# Reviewing a minibinder against emfourin

A lone tryptophan stands out in the binding site on emfourin, the protealysin inhibitor from *Microbacterium agarici*. It belongs to a helix, and the site takes in strands and loops as well, mixing hydrophobic side chains with charged ones.

Target sequence: MTPEHSVPLEQDSSPRSIVVERSGGVAGVRRSWRAELDERPEGARLRTLIETVDWARGLRVGEAGADGFRYRIRCLTSSQTCVLEAQLAESELTTTWRELIERVRESDSA

Starting design, a 73-residue minibinder: SEEEIRRIARESAYTAYRIIKRQGKKNLQVRVSEGLDLEGFKGLTIDEPEFIADVSKDEDGYLDIKVREKEPQ

This is the structural model for those sequences.
């Protein structure tokens, strides 16, 4: 669906999917969810959220939060290159981050 | 390889630049923790017409990419 267009900033670095991984908690179980960022309305909504959240927040690496959940959110290109990443403890999720995560989980479950 | 690290960093830098433009910011720092082998990586600079990205390994071994918009000339 991506048109061949040679504008330097628009196509090959654009995210095509988003993966949310949740880890930690009592059992240490890791779960992940994936959503495609296609041209359908849900994909467009996800793209808007991706461009709204604060990606600079992903600098806290938590070895201290052994009992809480941590989220790792990655945006991937069509070649599966990770181009954006955030790592957030459950307590660091803003309303917008929580909405993005929930929509990715719902898209995967659909 | 150094070429793969440059490619990934360039793709990430372009993505970050798009966000900078959309949000009206002047800079953005992102990091990538994919299973990159960063042994011996000393850093590099990506110098594009619209932005500069300084790429380094952070203290946790992740690729750190600091993107800033260039001033118009």

The starting design meets the target mainly through its first helix, its first strand and the loop that follows. Each mutant makes one change to the running best and is compared with it. All structures and effects here are computed, and none has been confirmed by experiment.

## Y17W

Y17W is predicted to render the binder neither more nor less potent at binding the target. Neither ring makes lasting contact from this spot on the first helix, so the larger one apparently has nothing to bury. Binder I19 picks up a contact with target E51, but Y17 stays.

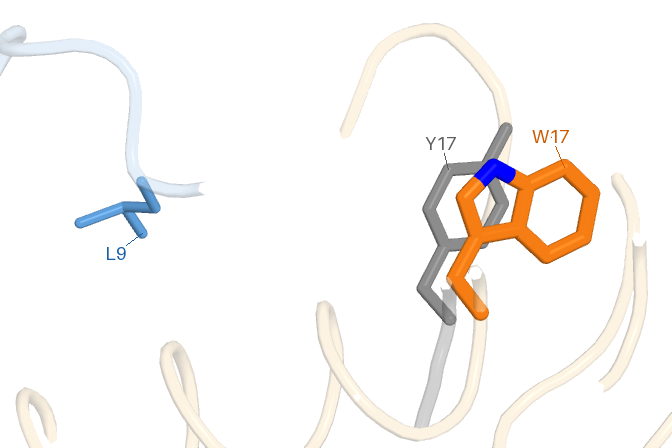
Y17W near target L9, with the old side chain in gray, the new one in orange and target residues in blue. Each close-up shows one of several predicted models, with close polar atoms joined by dashes; the discussion ignores those that don't recur across predictions.

## R18K

With R18K in place, the modelled binder matches the running best. The helix arginine lies against target L9 and hydrogen-bonds to target S14. Lysine keeps the charge and the bond, while both it and binder Y14 lose touch with L9, which suggests that leucine contributes little. R18 is retained.

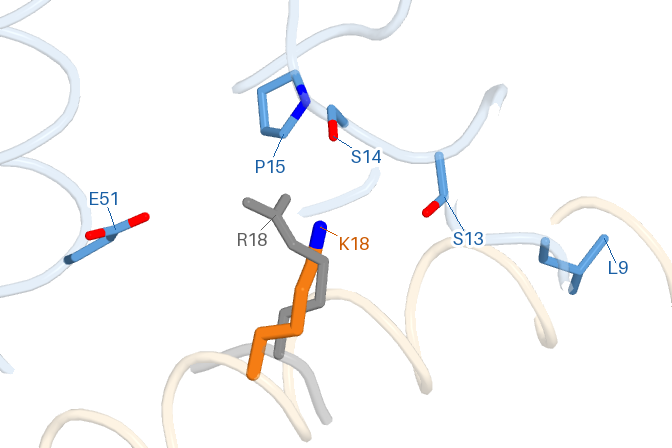
R18K with target L9, S13, S14, P15 and E51.

## T15Y

The way I read the prediction, T15Y is a non-event for binding. From the first helix, threonine hydrogen-bonds to the backbone of target S13 and rests against target P15, V83 and L84. Tyrosine gives up S13 and V83, reaches target I50 and hydrogen-bonds to target E51. Binder R31 also gains a backbone-to-backbone bond with target E85. Gains and losses seem to cancel, and the change is not kept.

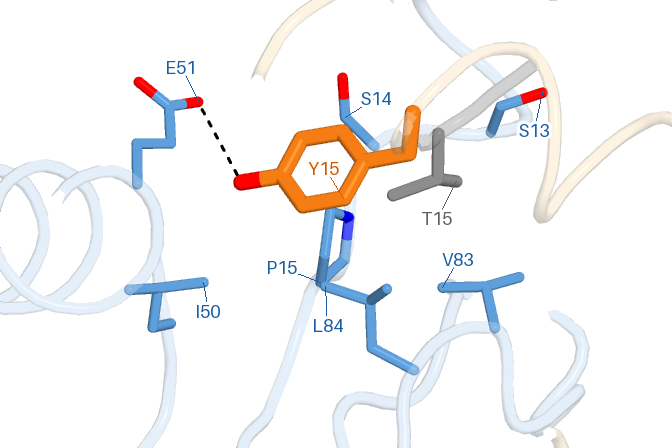
T15Y among target S13, S14, P15, I50, E51, V83 and L84.

## T15N

T15N renders the binder more potent at binding the target in the prediction, and this mutant becomes the running best. Asparagine has the same partners as threonine, including the backbone of target S13. Elsewhere, binder V32 gains contact with target L84, and binder Y14 loses target L9. The amide may suit the backbone bond better and let the strand settle, though the contacts alone do not establish that.

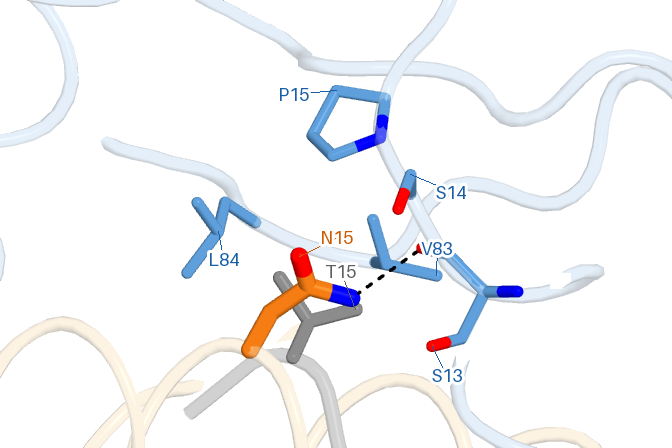
T15N beside target S13, S14, P15, V83 and L84.

## R7K

With R7K in place, the binder is expected to perform on a par with the running best. Arginine, early in the first helix, hydrogen-bonds to target T81, whereas the shorter lysine finds no consistent partner. That bond looks dispensable, as polar contacts at a rim often are. R7 remains.

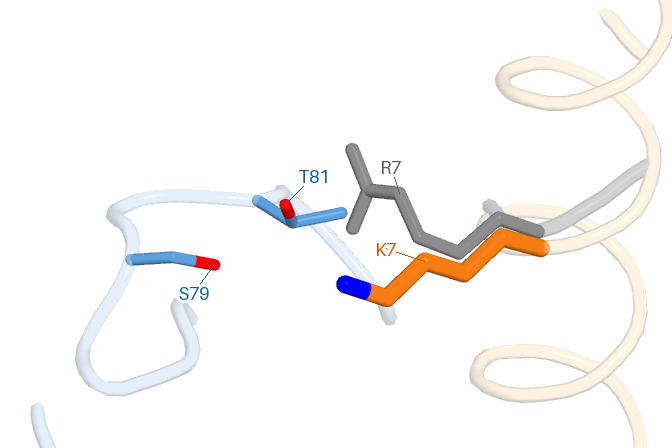
R7K near target S79 and T81.

## Q23H

I read Q23H as a large predicted loss for binding, and it is dropped. At the end of the first helix, glutamine hydrogen-bonds to the backbone of target E51, T52 and V53. Histidine leans against E51 and T52 and still bonds to them, but misses V53. More distant contacts also go: binder N15 with target V83, binder V32 with target L84, and binder Y62 with target Q87. A rigid ring probably cannot fit this backbone as a flexible amide does without shifting the binder.

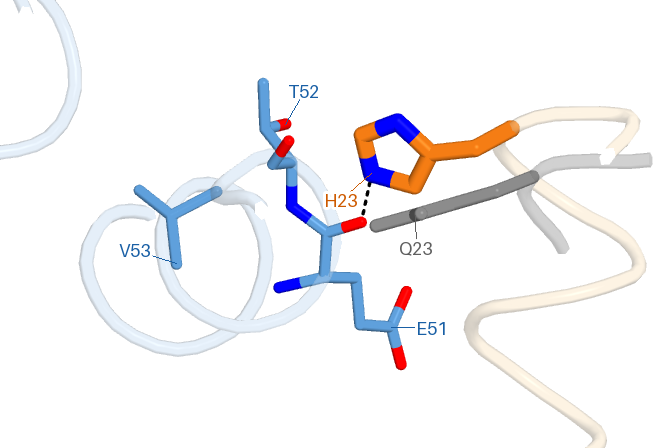
Q23H against target E51, T52 and V53.

## R18K alongside N15

R18K, now in the design carrying N15, again leaves predicted potency about where it was. Arginine's hydrogen bond to target S14 fades to a glancing contact with lysine. Binder Y14 regains target L9, while binder E34 loses target C82. Either basic residue seems to serve, and R18 stays.

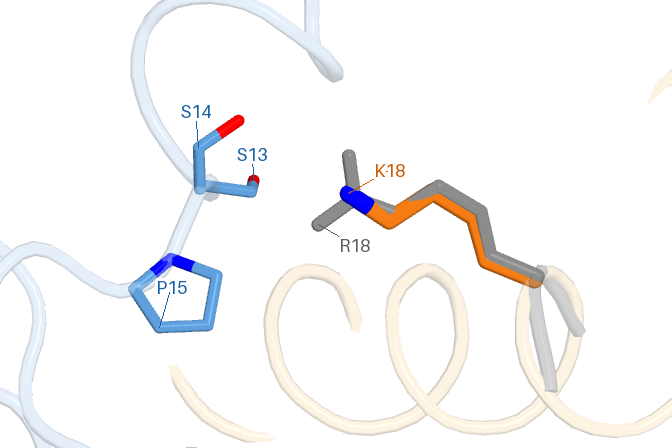
R18K beside target S13, S14 and P15.

## R22E

With R22E in place, the binder is predicted to underperform the running best by a wide margin. Arginine, late in the first helix, lies along target E51 and forms a salt bridge with it. The mutant yields no reliable binding arrangement, so its contacts cannot be read. The likely cause is that an attraction has become a repulsion between acids. R22 is kept.

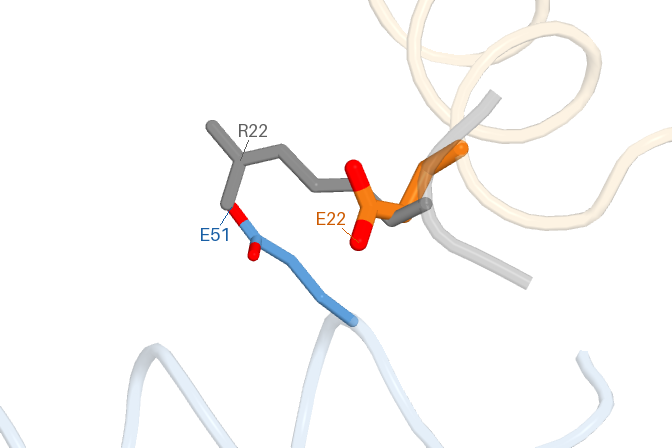
R22E opposite target E51.

## E59N

As I see it, E59N makes no difference to computed binding. Neither glutamate nor asparagine engages the target consistently from this binder loop, so removing the charge plausibly matters little. Binder E34 loses its contact with target C82 at no evident cost. The change is not adopted.

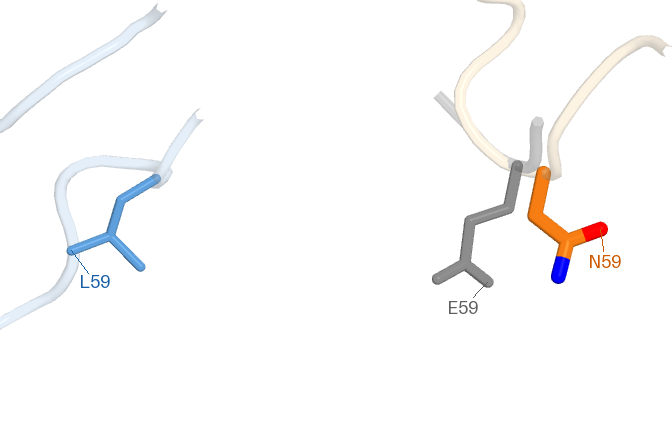
The binder's E59N change, shown with target L59.

## V30I

V30I is predicted to render the binder more potent, and it is carried forward. Valine on the first strand sits against target L84. Isoleucine only grazes that leucine, along with target W55, L59 and V83. The extra carbon may fill out a hydrophobic hollow among them, but such light contacts do not clearly account for the gain.

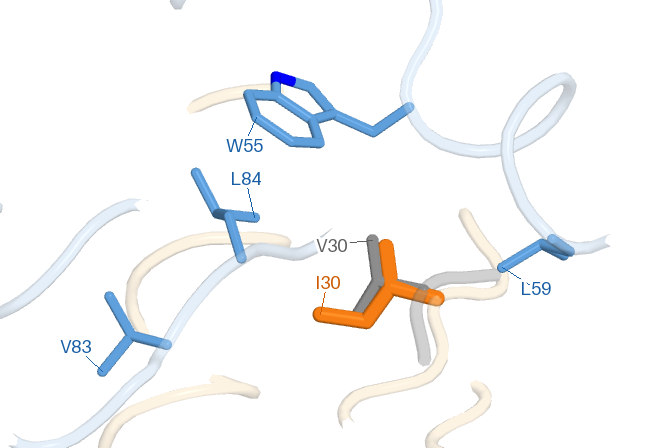
V30I among target W55, L59, V83 and L84.

## Y62E

With Y62E in place, the modelled binder falls far short of the running best. Tyrosine on the fourth strand rests against target V61 and Q87 and hydrogen-bonds to the latter. With glutamate, no trustworthy pose emerges. Losing the ring's broad surface and adding an acid near target E85 could both be responsible. Y62 stays.

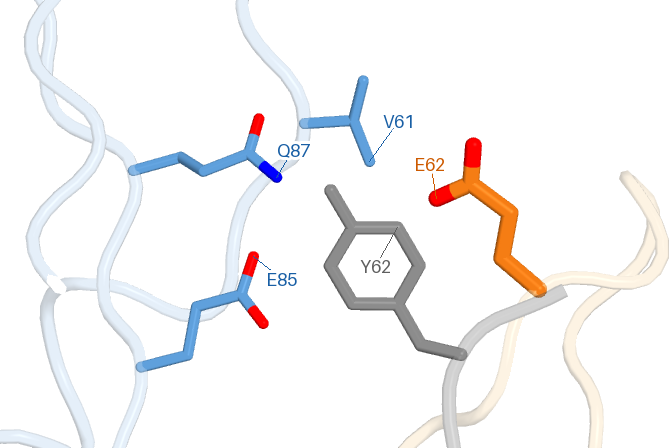
Y62E laid onto the earlier design's pose, with target V61, E85 and Q87.

## E34D

To my eye, E34D is neutral for predicted binding. In the loop after the first strand, glutamate touches target T81 and C82 and hydrogen-bonds to the C82 backbone. Aspartate still touches C82 but trades the rest for a salt bridge with target R74. An acid of either length seems able to find a partner here. E34 is retained.

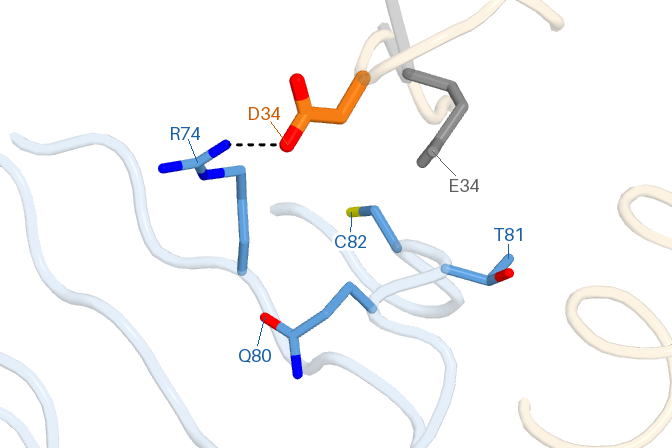
E34D near target R74, Q80, T81 and C82.

## V32Q

V32Q renders the binder less potent in the prediction and is set aside. From the first strand, valine nestles against target C82, V83 and L84, while glutamine keeps only V83. Binder Y62 gains contact with target L59, evidently without making up the difference. A flexible, polar side chain is probably a poor cover for this nonpolar surface.

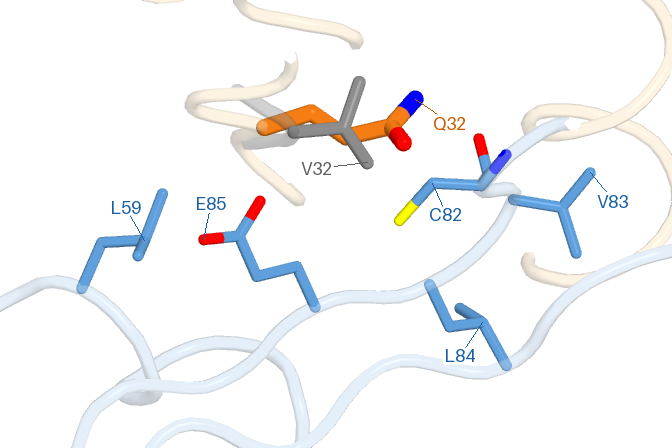
V32Q with target L59, C82, V83, L84 and E85.

## V32I

With V32I in place, the binder is predicted to outperform the running best, and takes its place. Isoleucine keeps valine's contacts with target C82, V83 and L84. Binder I30 now sits properly against L84, and binder L28 reaches target W55. Taken with the glutamine result, this suggests that the position rewards a branched hydrophobe, with the extra carbon helping to seat the whole strand.

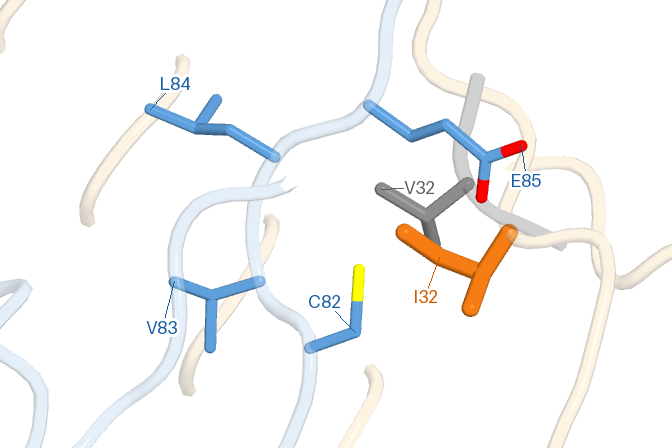
V32I against target C82, V83, L84 and E85.

## E11L

I take E11L to be a non-event for modelled binding. Glutamate and leucine both lean on target S13 from the first helix, so that contact seems indifferent to charge. Binder E34 loses a salt bridge with target R72 without a noticeable penalty. E11 remains.

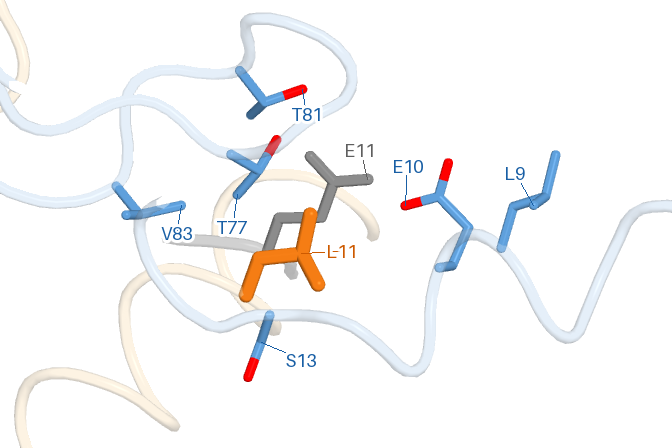
E11L near target L9, E10, S13, T77, T81 and V83.

## S12D

S12D is expected to render the binder far less potent. The small helix serine sits close against target V83 and hydrogen-bonds to its backbone. The aspartate mutant has no dependable pose. My inference is that a larger, charged group cannot be buried here, especially one unable to donate a hydrogen bond as the hydroxyl can. S12 is kept.

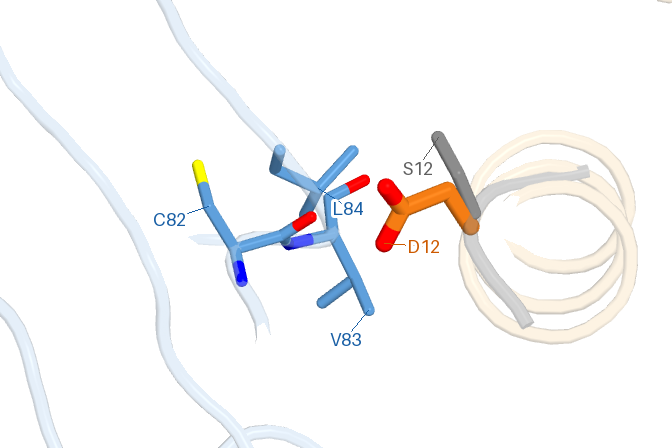
S12D laid onto the earlier design's pose, with target C82, V83 and L84.

## A16Y

With A16Y in place, the binder trails the running best badly in the prediction. Alanine on the first helix just brushes target L84. Tyrosine presses against target W55 and L84 and hydrogen-bonds to the backbone of target E85. However, binder I30 and I32 both lose L84, and I32 loses target V83 too. The ring appears to win its contacts by wedging the strand away from the target. A16 stays.

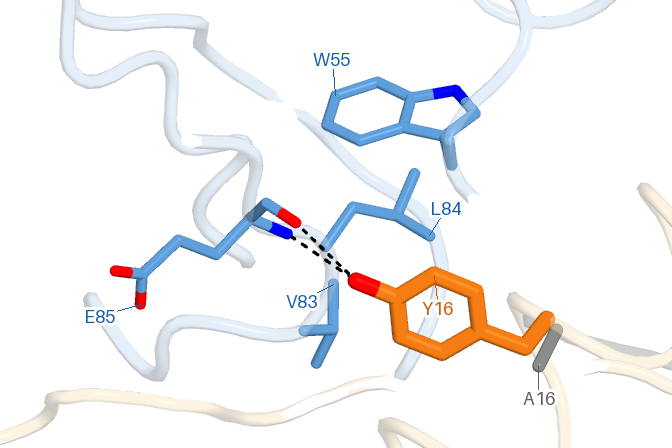
A16Y among target W55, V83, L84 and E85.

## N15Y

The way I see it, N15Y is a heavy loss for predicted binding, and it is discarded. Tyrosine keeps target P15 and L84 and adds target I50, but forfeits the bond to the target S13 backbone. Binder E11, Y14 and R31 also lose target S13, E10 and L59, respectively.

Tyrosine matched threonine earlier, when it made a hydrogen bond to target E51 that is absent here. It now also competes with asparagine, the more favored residue, in a design carrying I30 and I32, which may leave less room to adjust.

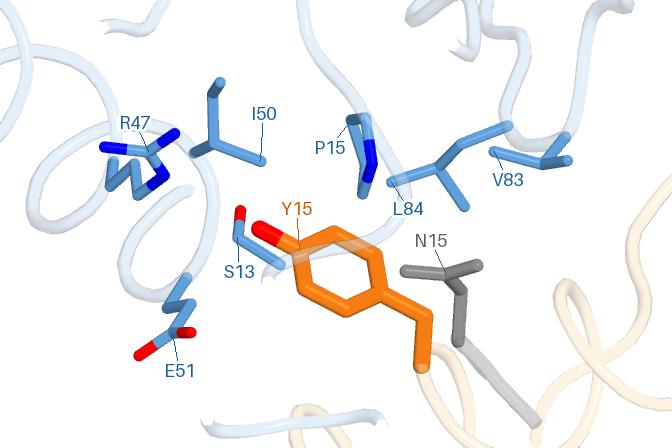
N15Y with target S13, P15, R47, I50, E51, V83 and L84.

## E11N

E11N renders the binder neither more nor less potent in the prediction. Asparagine touches target S13 just as glutamate does. Binder E34 gains target C82, and binder Y14 loses target E10. With acid, amide and hydrophobe all performing alike, this helix position looks permissive. E11 is retained.

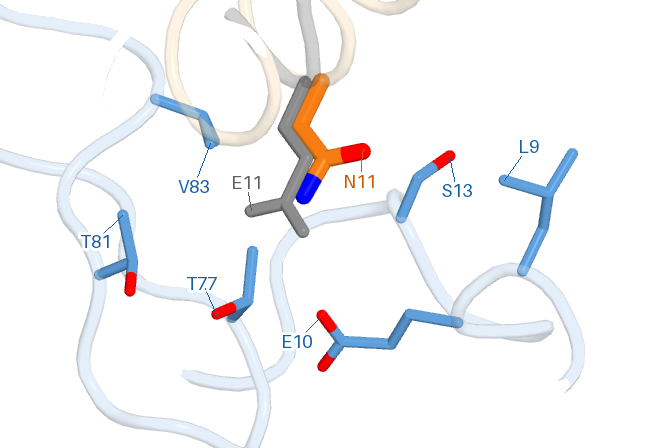
E11N near target L9, E10, S13, T77, T81 and V83.

## The resulting design

The best design overall is T15N/V30I/V32I. It is predicted to bind far better than the starting design, and its interface is modelled with confidence.

Final sequence: SEEEIRRIARESAYNAYRIIKRQGKKNLQIRISEGLDLEGFKGLTIDEPEFIADVSKDEDGYLDIKVREKEPQ

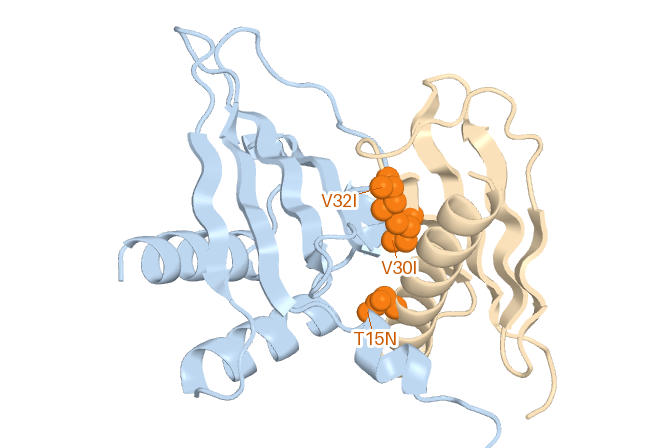
The final complex, with the target in pale blue, the binder in pale orange and the side chains from T15N/V30I/V32I as orange spheres.

## What this target wants from a binder

The predictions favor close hydrophobic cover over target C82, V83 and L84, extending toward W55. Isoleucine is preferred to valine at binder positions 30 and 32, with binder I19 and L28 completing the patch. Position 16 seems best left small, so that the strand can reach this surface.

Around that core, they favor polar side chains that fit the target's backbone: binder S12 at target V83, binder N15 at target S13, and binder Q23 at target E51 through V53. They also favor a positive charge at binder position 22, facing target E51, and tyrosine over glutamate at binder position 62. In the final model, binder S33 hydrogen-bonds to target R72 and E85, and binder K25 pairs with target D54, though neither was varied.

Binder positions 7, 11, 17, 18, 34 and 59 tolerate the changes tried, although the final salt bridges from binder R18 to target E10 and E51 were not themselves tested. The predictions argue against acids at binder positions 12, 22 and 62, glutamine at 32, histidine at 23, and tyrosine at 16 or in place of N15. Here they reward a little extra bulk that preserves neighboring contacts over large rings that displace them.